# Swaps in a minibinder against Ribonuclease VapC

The target is Ribonuclease VapC from Alphaproteobacteria.

Target sequence: MIIVVDPSVAIKWFVEEPLRPQARSLLADRHELIAPDILIAGVAELAWKKVTRGEISAEQAEPIVRNIALPAFISAFVESPRLRSRAFTIALQCGRPVHDCFYAACAEAAAAPLVSTDETFLQALRLEGIDLRSVPLARVHELTGA

Starting minibinder sequence: PSEEIVKKNIKFGEKMIELFRKGLSDEELLKEIEDFLKTEDGKSLAKVYDAELVLTFVRKFGKKPEISEEELKVFAS

In silico complex, binder last:
């Protein structure tokens, strides 16, 4: 099964936070995880914020940023130039930041579910009739059957 | 981590994958991984991953017929 993840899910692979077991369940062999290539920047920004807030050290954050690009975590990245027009259209339609909507555009293009912790964003996609399966991380078992 | 440590960490990962394929249990594999992460060679990997995450990759790769050099770099931290 191909699944799109966003930075809110990916950061939990490395950092002890609520729903870490649910996020780690996505790393199973029967799944292929993809994301828009801006995932790397999104994870780096979340890691940076955790350092500036004192939640993790810079020494802890550096390998997170280095390793997120490995195929063990993300099988393939979708190039953001390919997603730009659709991401912008979704953002206008849903009233959401454009960078969030790259993940929706990626999931739509791949005909794959989007897993995110941002339930408000996922609800906005559903309410605006964006044709993709959106799954909150807290309910990821409904997607994976685990 | 030095290139020597990286090679040892990858070799450890490959050994765990082999043991998984031979039928070692999750508990047995977890014990081996925990012990390795306490060694001088495993310290760099322990900074990034706990033993449960390492086991997750061992299980994932153990079910695949082929594993790329890029995939094995998950152990190269």
């Amino acid at each position: 099964m191909i699944i799109v993840v966003d930075p809110s899910v990916a950061i939990k692979w490395f950092v002890e936070e609520p729903l870490r077991p649910q996020a780690r369940s996505l790393l199973a062999d029967r799944h292929e995880l993809i994301a828009p290539d801006i995932l790397i920047a999104g994870v780096a920004e979340l890691a940076w914020k955790k350092v500036t807030r004192g939640e993790i050290s810079a020494e802890q954050a550096e390998p997170i940023v280095r390793n997120i690009a490995l195929p063990a975590f993300i099988s393939a990245f979708v190039e953001s130039p390919r997603l730009r027009s659709r991401a912008f259209t979704i953002a206008l339609q849903c009233g959401r930041p454009v960078h969030d909507c790259f993940y929706a555009a990626c999931a739509e293009a791949a005909a794959a579910p989007l897993v995110s912790t941002d339930e408000t964003f996922l609800q906005a996609l559903r309410l605006e009739g964006i044709d993709l399966r959106s799954v909150p991380l807290a309910r990821v078992h409904e997607l994976t059957g685990a | 981590p030095s290139e020597e440590i990286v090679k040892k960490n990858i070799k450890f990962g490959e050994k765990m994958i082999e043991l998984f394929r031979k039928g070692l249990s999750d508990e047995e594999l977890l014990k081996e991984i925990e012990d390795f992460l306490k060694t001088e060679d495993g310290k760099s990997l322990a900074k990034v991953y706990d033993a449960e995450l390492v086991l997750t990759f061992v299980r994932k790769f153990g079910k695949k017929p082929e594993i790329s050099e890029e995939e094995l770099k998950v152990f190269a931290s």

All structures and binding effects here come from computation, not measurement.

## Variant 1: K47->I/F57->L

Provided K47->I/F57->L is present, the binder's hold on the target is predicted to tighten. In binder helix 3, K47 forms a salt bridge with target E59, whereas I47 rests against that residue without a charge. In helix 4, F57 touches target A72 and F73, and the smaller L57 keeps only F73. The salt bridge appears dispensable, and leucine may fit more easily beside the target's ring, but neither swap is tested alone. Both carry forward into the parent, the best design so far.

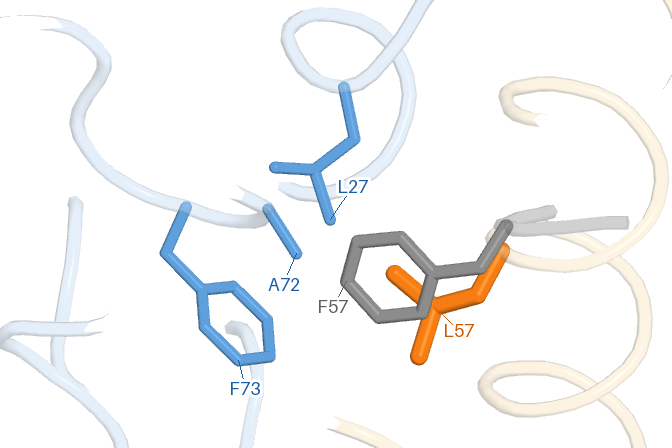
F57->L beside target L27, A72 and F73, with the old side chain gray, the new one orange and target residues blue. Throughout, dashed lines are the polar contacts of just the one model drawn; the text counts only contacts that most of the models share.

## Variant 2: V48->L/L53->S/T56->V

The V48->L/L53->S/T56->V change seems to hurt predicted binding badly. In the parent, V48 of helix 3 sits against target P63, while L53 and T56 of helix 4 meet target R24 and L27. The variant cannot be placed reliably on the target, so its contacts are unknown. One possible cause is that serine lacks the nonpolar bulk with which leucine can cover an arginine's carbon chain. The parent stays.

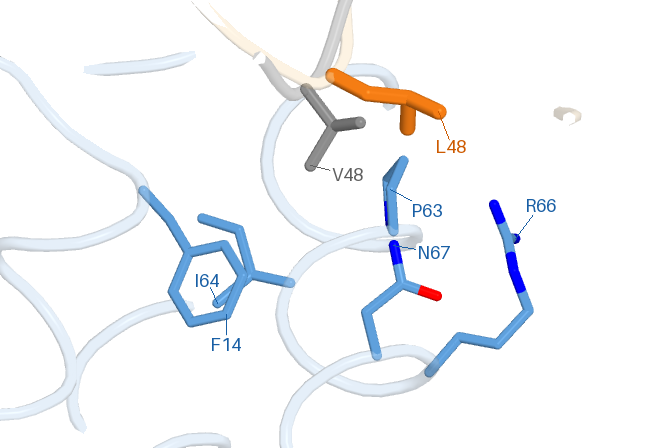
V48->L among target F14, P63, I64 and N67.

## Variant 3: T56->S/L57->F/V74->L

According to the prediction, T56->S/L57->F/V74->L makes the binder much worse at holding the target. S56, a methyl group smaller than threonine, loses target L27. F57 regains target A72, but in helix 5, L74 touches only F73 where valine spans target L70, A72 and F73. Binder F61 also leaves A72, and binder S77 loses its hydrogen bond to target N67. Larger residues at both 57 and 74 may crowd this target loop. None of the swaps is kept.

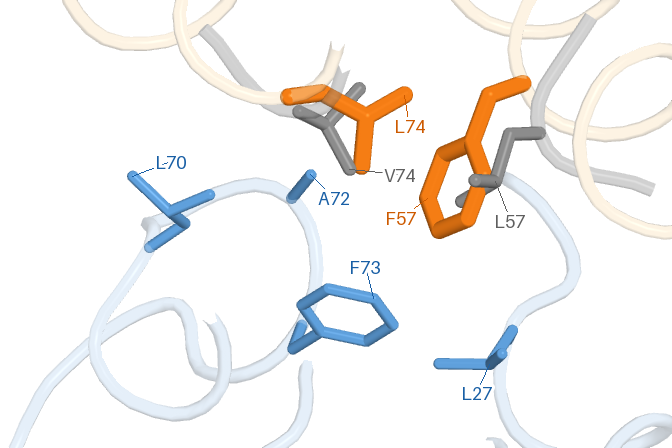
V74->L and L57->F around target L27, L70, A72 and F73.

## Variant 4: L53->N/L57->I

Binding-wise, the L53->N/L57->I variant is predicted to be severely impaired. These helix 4 leucines lie against target R24 and F73 in the parent, and no dependable complex emerges without them. Asparagine brings a polar amide to a packing site, and isoleucine moves the branch next to the backbone. Either could unsettle the helix face, and both are dropped.

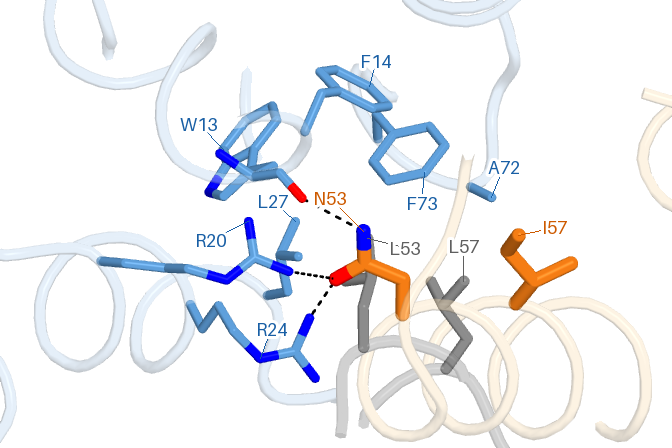
L53->N and L57->I near target F14, R24, L27 and F73.

## Variant 5: L53->H/K60->R

Modeling suggests that, upon L53->H/K60->R, the binder loses much of its affinity for the target. The parent's L53 meets target R24, and K60, further along helix 4, lies against target D29 and A72. The variant's position on the target is uncertain. Arginine preserves the charge at 60, which makes the polar ring at 53 the likelier problem. The parent is retained.

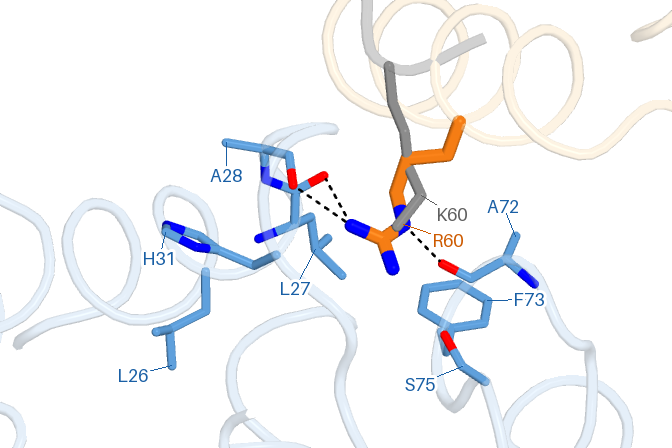
K60->R beside target L27, A28, H31 and A72.

## Variant 6: F61->L/K63->S/E71->D

The F61->L/K63->S/E71->D variant's predicted binding to the target outperforms the parent's. In helix 4, L61 only grazes target A72, where phenylalanine packs against it, and S63 maintains lysine's contact with target D29. In helix 5, E71 brushes target P71, and D71 brushes both P71 and A72.

Nearby, binder K60 trades its contact with D29 for a hydrogen bond to the backbone of target L27, and binder K73 reaches target L70. Binder V74 loses A72, and S77 loses its hydrogen bond to target N67. All three new side chains are smaller, which may let the helices settle differently, though no single swap can take the credit. This variant becomes the parent.

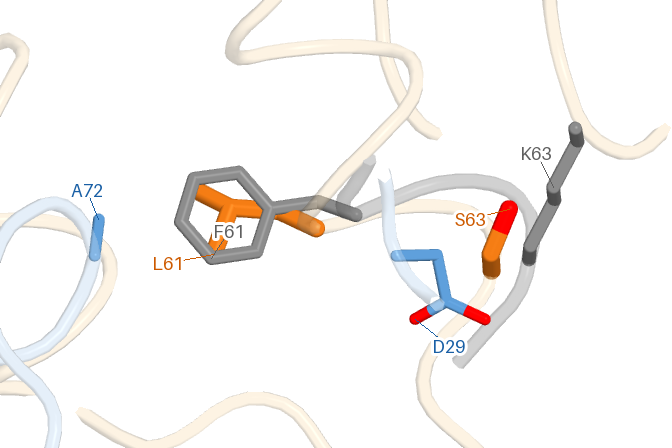
K63->S and F61->L with target D29 and A72.

## Variant 7: V48->K/L53->R/V74->I

With V48->K/L53->R/V74->I present, the binder's hold is expected to loosen sharply. The parent uses V48 against target P63, L53 against R24, and V74 against L70 and F73. No reliable arrangement replaces these contacts. Two nonpolar positions become positively charged, and repulsion between binder R53 and target R24 is a plausible cost. The swaps are discarded.

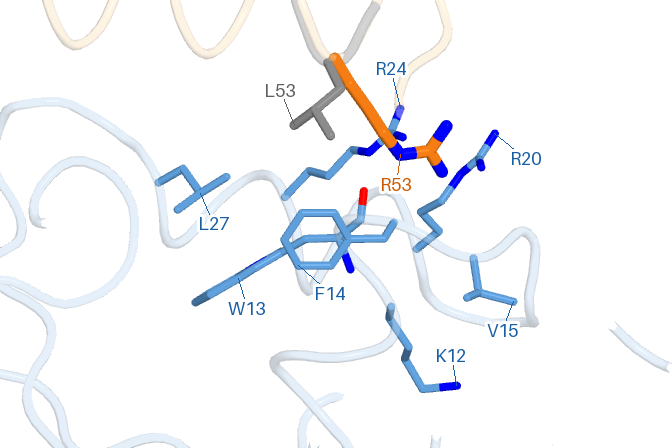
L53->R near target W13, F14, R20 and R24, with the variant overlaid on the parent's pose.

## Variant 8: L57->V/V74->Y

In the model, the L57->V/V74->Y change seems to hurt considerably. V57 still touches target F73, as leucine does. Y74 gives up target L70, lies against A72 and F73, and hydrogen bonds to their backbone, while binder S63 loses target D29. The new bonds may fail to repay the cost of fitting a large ring into a valine's space. The parent stands.

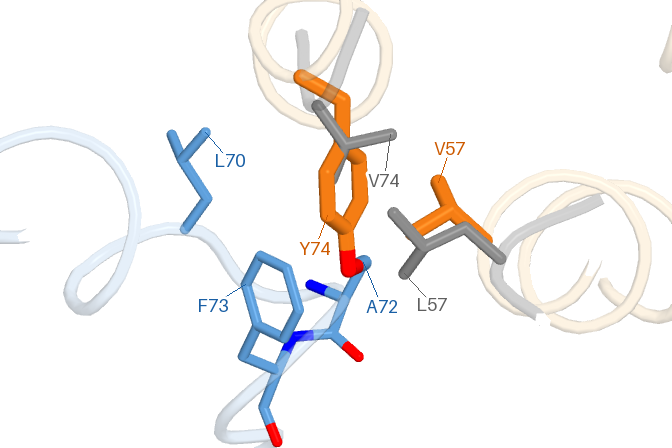
V74->Y and L57->V beside target L70, A72 and F73.

## Variant 9: K60->M/A76->D

According to the prediction, K60->M/A76->D makes the binder worse at holding the target. M60 nestles against target L27, A28 and A72, but its side chain cannot donate lysine's hydrogen bond to the L27 backbone. Binder V74 also loses target L70. In the binder's terminal loop, D76 skims target R66 just as alanine does, forming no salt bridge. Extra packing at 60 appears a poor exchange for the polar contact, and neither swap is kept.

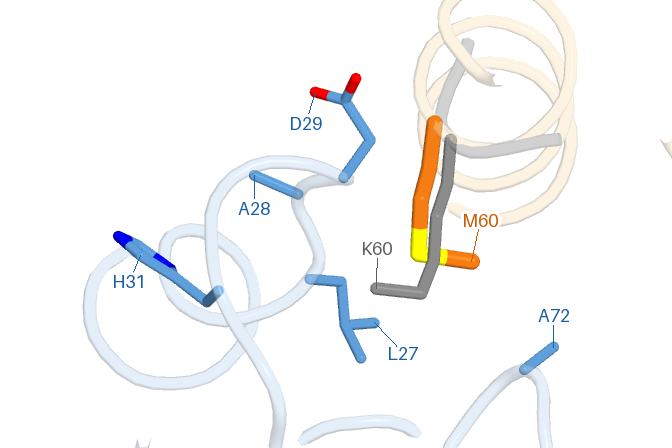
K60->M among target L27, A28, D29 and A72.

## Variant 10: Y49->L/A76->V

Binding-wise, the Y49->L/A76->V variant is impaired in the prediction. From the loop after helix 3, binder Y49 contacts target F14 and F73 and hydrogen bonds to N67. Leucine retains only F14, suggesting that tyrosine's ring and hydroxyl both contribute. V76 loses alanine's faint touch on target R66. Binder V48 gains target I64, and binder K60 exchanges its L27 bond and A72 packing for a bond to the A72 backbone. The parent is unchanged.

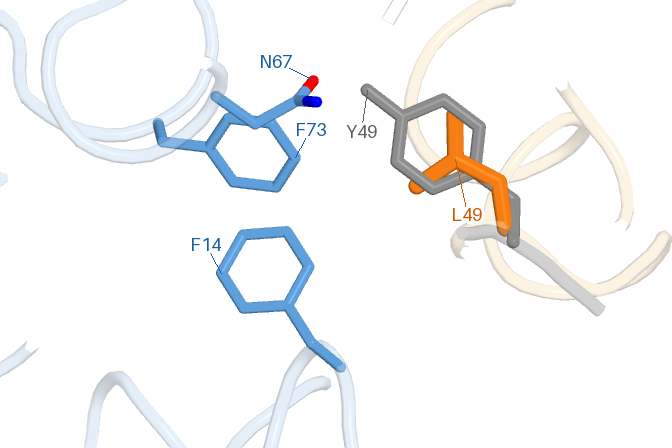
Y49->L with target F14, N67 and F73.

## Variant 11: D50->W/L57->M/E70->M

Modeling suggests that D50->W/L57->M/E70->M costs the binder a great deal of affinity. In the parent, loop residue D50 forms salt bridges with target R20 and R24, L57 meets F73, and E70 of helix 5 rests on target P71. The variant has no well-defined binding mode. Tryptophan is bulky and cannot balance the arginines' charge, so it is the leading suspect. All three swaps are dropped.

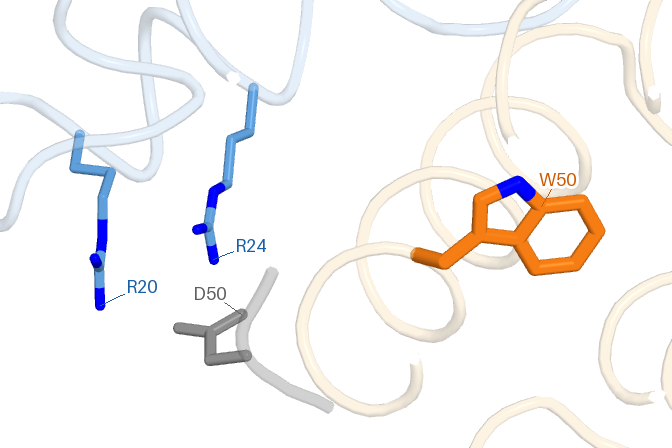
D50->W beside target R20 and R24, with the variant superimposed on the parent's pose.

## Variant 12: L57->V/E70->D/K73->N

The L57->V/E70->D/K73->N variant underperforms the parent in computed binding. Each shorter side chain keeps its target partner: V57 with F73, and helix 5 residues D70 and N73 with P71 and L70. Binder L53 gains target F14 and S63 gains a hydrogen bond to target D29, but K60 loses its bond to the target L27 backbone. These mixed changes do not clearly explain the decline. The parent stays.

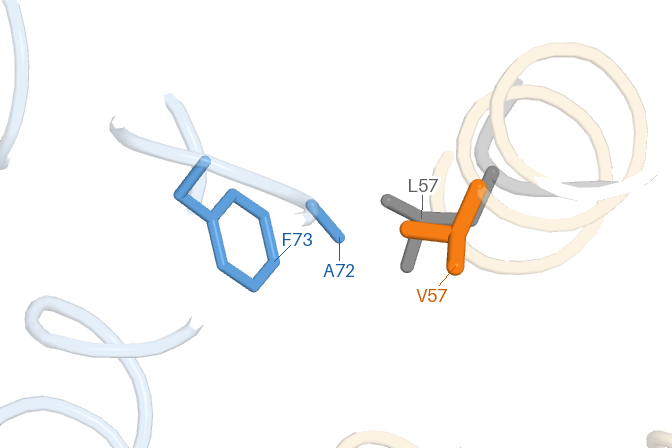
L57->V next to target A72 and F73.

## Variant 13: I47->D/E70->L

Provided I47->D/E70->L is present, the binder's modelled hold loosens. The parent's I47 lies along target E59 and Q60, whereas D47 finds no lasting partner, perhaps because it is short and shares the charge of E59. L70 touches target P71 as glutamate does, and binder V74 regains target A72. The contacts therefore point more to position 47 than to 70. Neither swap carries forward.

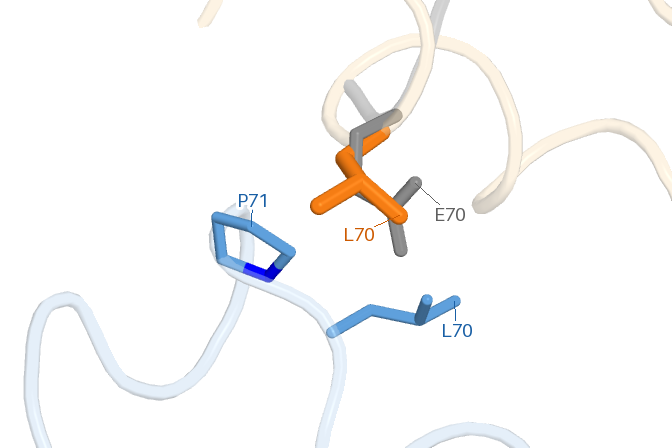
E70->L beside target L70 and P71.

## Variant 14: I47->Q/V48->W/L53->Y

The I47->Q/V48->W/L53->Y change seems to do serious harm to predicted binding. The parent sets compact aliphatic groups against target helices: I47 on E59 and Q60, V48 on P63, and L53 on R24. With an amide and two large rings in their place, the binder cannot be positioned with confidence, possibly because of crowding. The parent is kept.

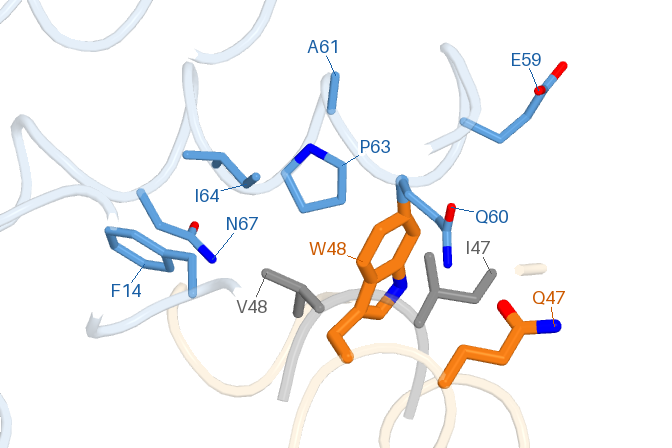
V48->W and I47->Q near target F14, E59, Q60 and P63.

## Variant 15: D50->H/L53->R/E70->W

According to the prediction, D50->H/L53->R/E70->W leaves the binder far worse at holding the target. The swaps remove the carboxylate that pairs with target R20 and R24, replace the leucine on R24 with a positive charge, and enlarge the residue on target P71. No trustworthy complex results. A charge mismatch at the target's arginines is a reasonable explanation, and the variant is set aside.

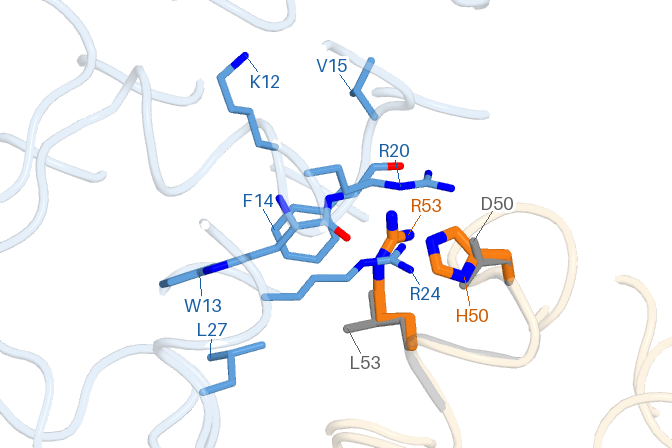
L53->R and D50->H near target F14, R20 and R24, with the variant laid over the parent's pose.

## Variant 16: F36->Y/K60->R/S63->A

Binding-wise, the F36->Y/K60->R/S63->A variant is predicted to be essentially unchanged. Position 36, in binder helix 2, has no persistent target contact with either ring. R60 keeps the hydrogen bond to the backbone of target L27, adds bonds to the backbone of D29, H31 and A72, and shifts its packing from A72 to L27. A63 touches target R30 where serine touches D29.

The richer network brings no net gain in this combination, so the parent stays. Arginine does appear tolerable at 60, which adds to the suspicion of L53->H in variant 5, although the parent differs there.

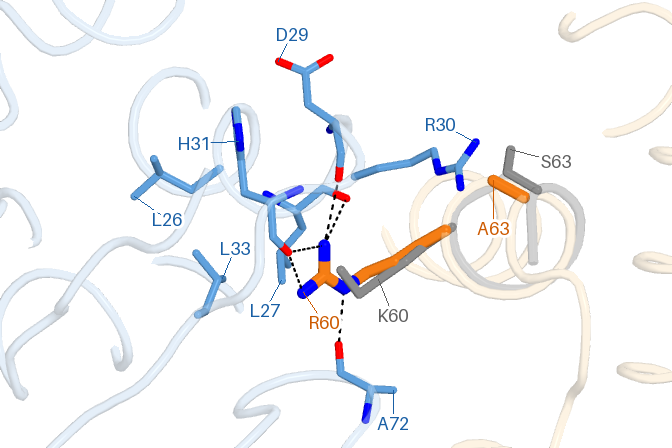
K60->R and S63->A among target L27, D29, R30, H31 and A72.

## Variant 17: L53->W/L57->E/A76->R

Modeling suggests that, upon L53->W/L57->E/A76->R, affinity falls steeply. The parent's leucines cover target R24 and F73, while A76 just reaches target R66. The variant's placement is unresolved. Tryptophan may be too large, glutamate would bring a charge against a nonpolar ring, and arginine would approach a like charge. None is retained.

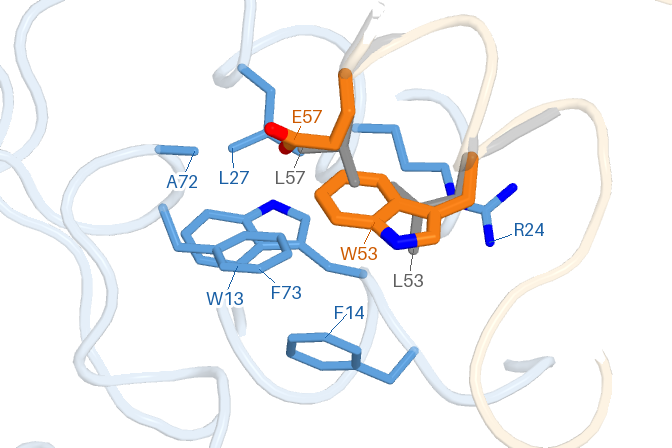
L53->W and L57->E near target R24, L27 and F73, with the variant placed in the parent's pose.

## Variant 18: L61->Y/K64->L/V74->F

The L61->Y/K64->L/V74->F variant's predicted binding falls far short of the parent's. Before the swaps, L61 and loop residue K64 only skim target A72 and D29, while V74 sits against L70 and F73. Afterwards there is no convincing bound structure. As in variants 3 and 8, added bulk at 74 may obstruct the target loop, though the other swaps could contribute. The parent remains.

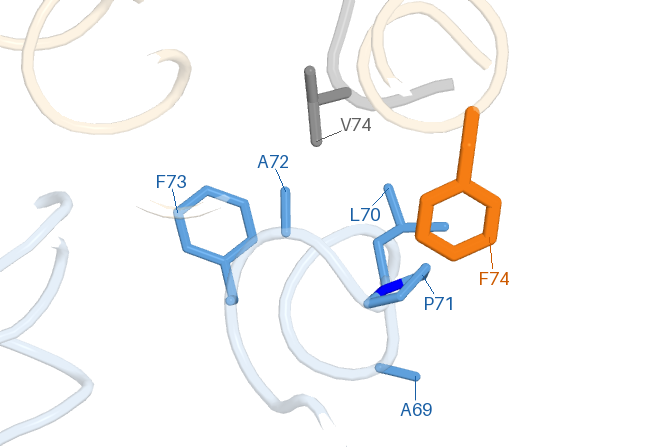
V74->F beside target L70, P71, A72 and F73, with the variant overlaid on the parent's pose.

## Variant 19: V48->M/L53->Y/E70->K

With V48->M/L53->Y/E70->K present, the binder's hold is predicted to loosen greatly. The parent's residues meet target P63, R24 and P71, respectively, but the variant's structure is too uncertain to assign contacts. Larger side chains at 48 and 53 echo variant 14 and may again fit poorly, while the effect of reversing the charge at 70 cannot be separated. The swaps are not kept.

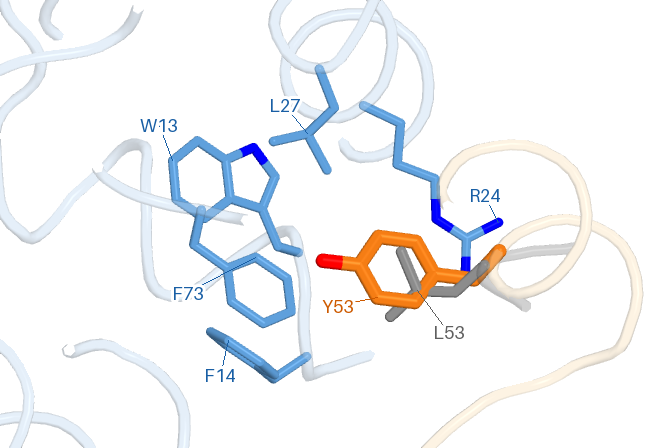
L53->Y among target W13, F14, R24, L27 and F73.

## The final design and what the target wants

The best design is variant 6, which carries K47->I/F57->L/F61->L/K63->S/E71->D relative to the start. Its predicted binding is far better than the starting design's, and its interface is modelled with confidence.

Final sequence: PSEEIVKKNIKFGEKMIELFRKGLSDEELLKEIEDFLKTEDGKSLAIVYDAELVLTLVRKLGSKPEISEEDLKVFAS

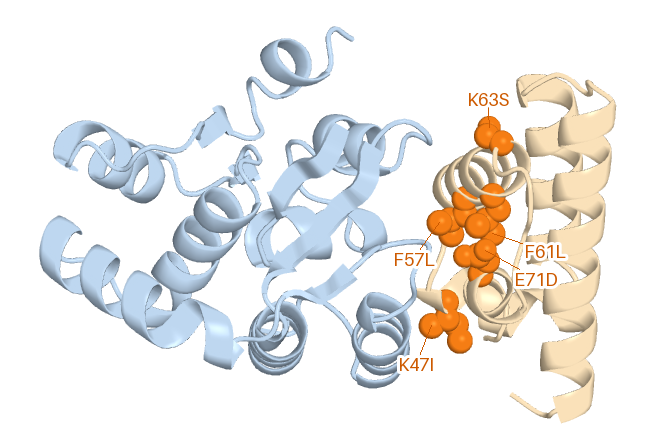
The whole final complex, with the target pale blue, the binder pale orange and side chains that differ from the start as orange spheres.

Because every variant combines swaps, preferences at single positions are inferences. The predictions favor an acidic binder D50 facing target R20 and R24, with L53 lying against R24. Every variant that replaces L53, whether with a polar, charged or aromatic residue, lacks a reliable complex. They also favor binder Y49, which joins aromatic packing on target F14 and F73 to a hydrogen bond with N67, and a long hydrogen bond donor at binder position 60, lysine or arginine, for the target L27 backbone.

Around these, the predictions favor modest aliphatic side chains: I47 on target E59 and Q60, V48 on P63, L57 on F73, and V74 on L70 and F73. The case for V48 is weaker, since it only ever changes alongside L53. Binder T56, S63, E70 and K73 complete the interface at target L27, D29, P71 and L70, and the smaller residues at 61, 63 and 71 are favored as a set.

The predictions disfavor positive charge near the target's R20 and R24, an acid beside its E59, and extra bulk against its loop from L70 to F73, even when that bulk brings new hydrogen bonds.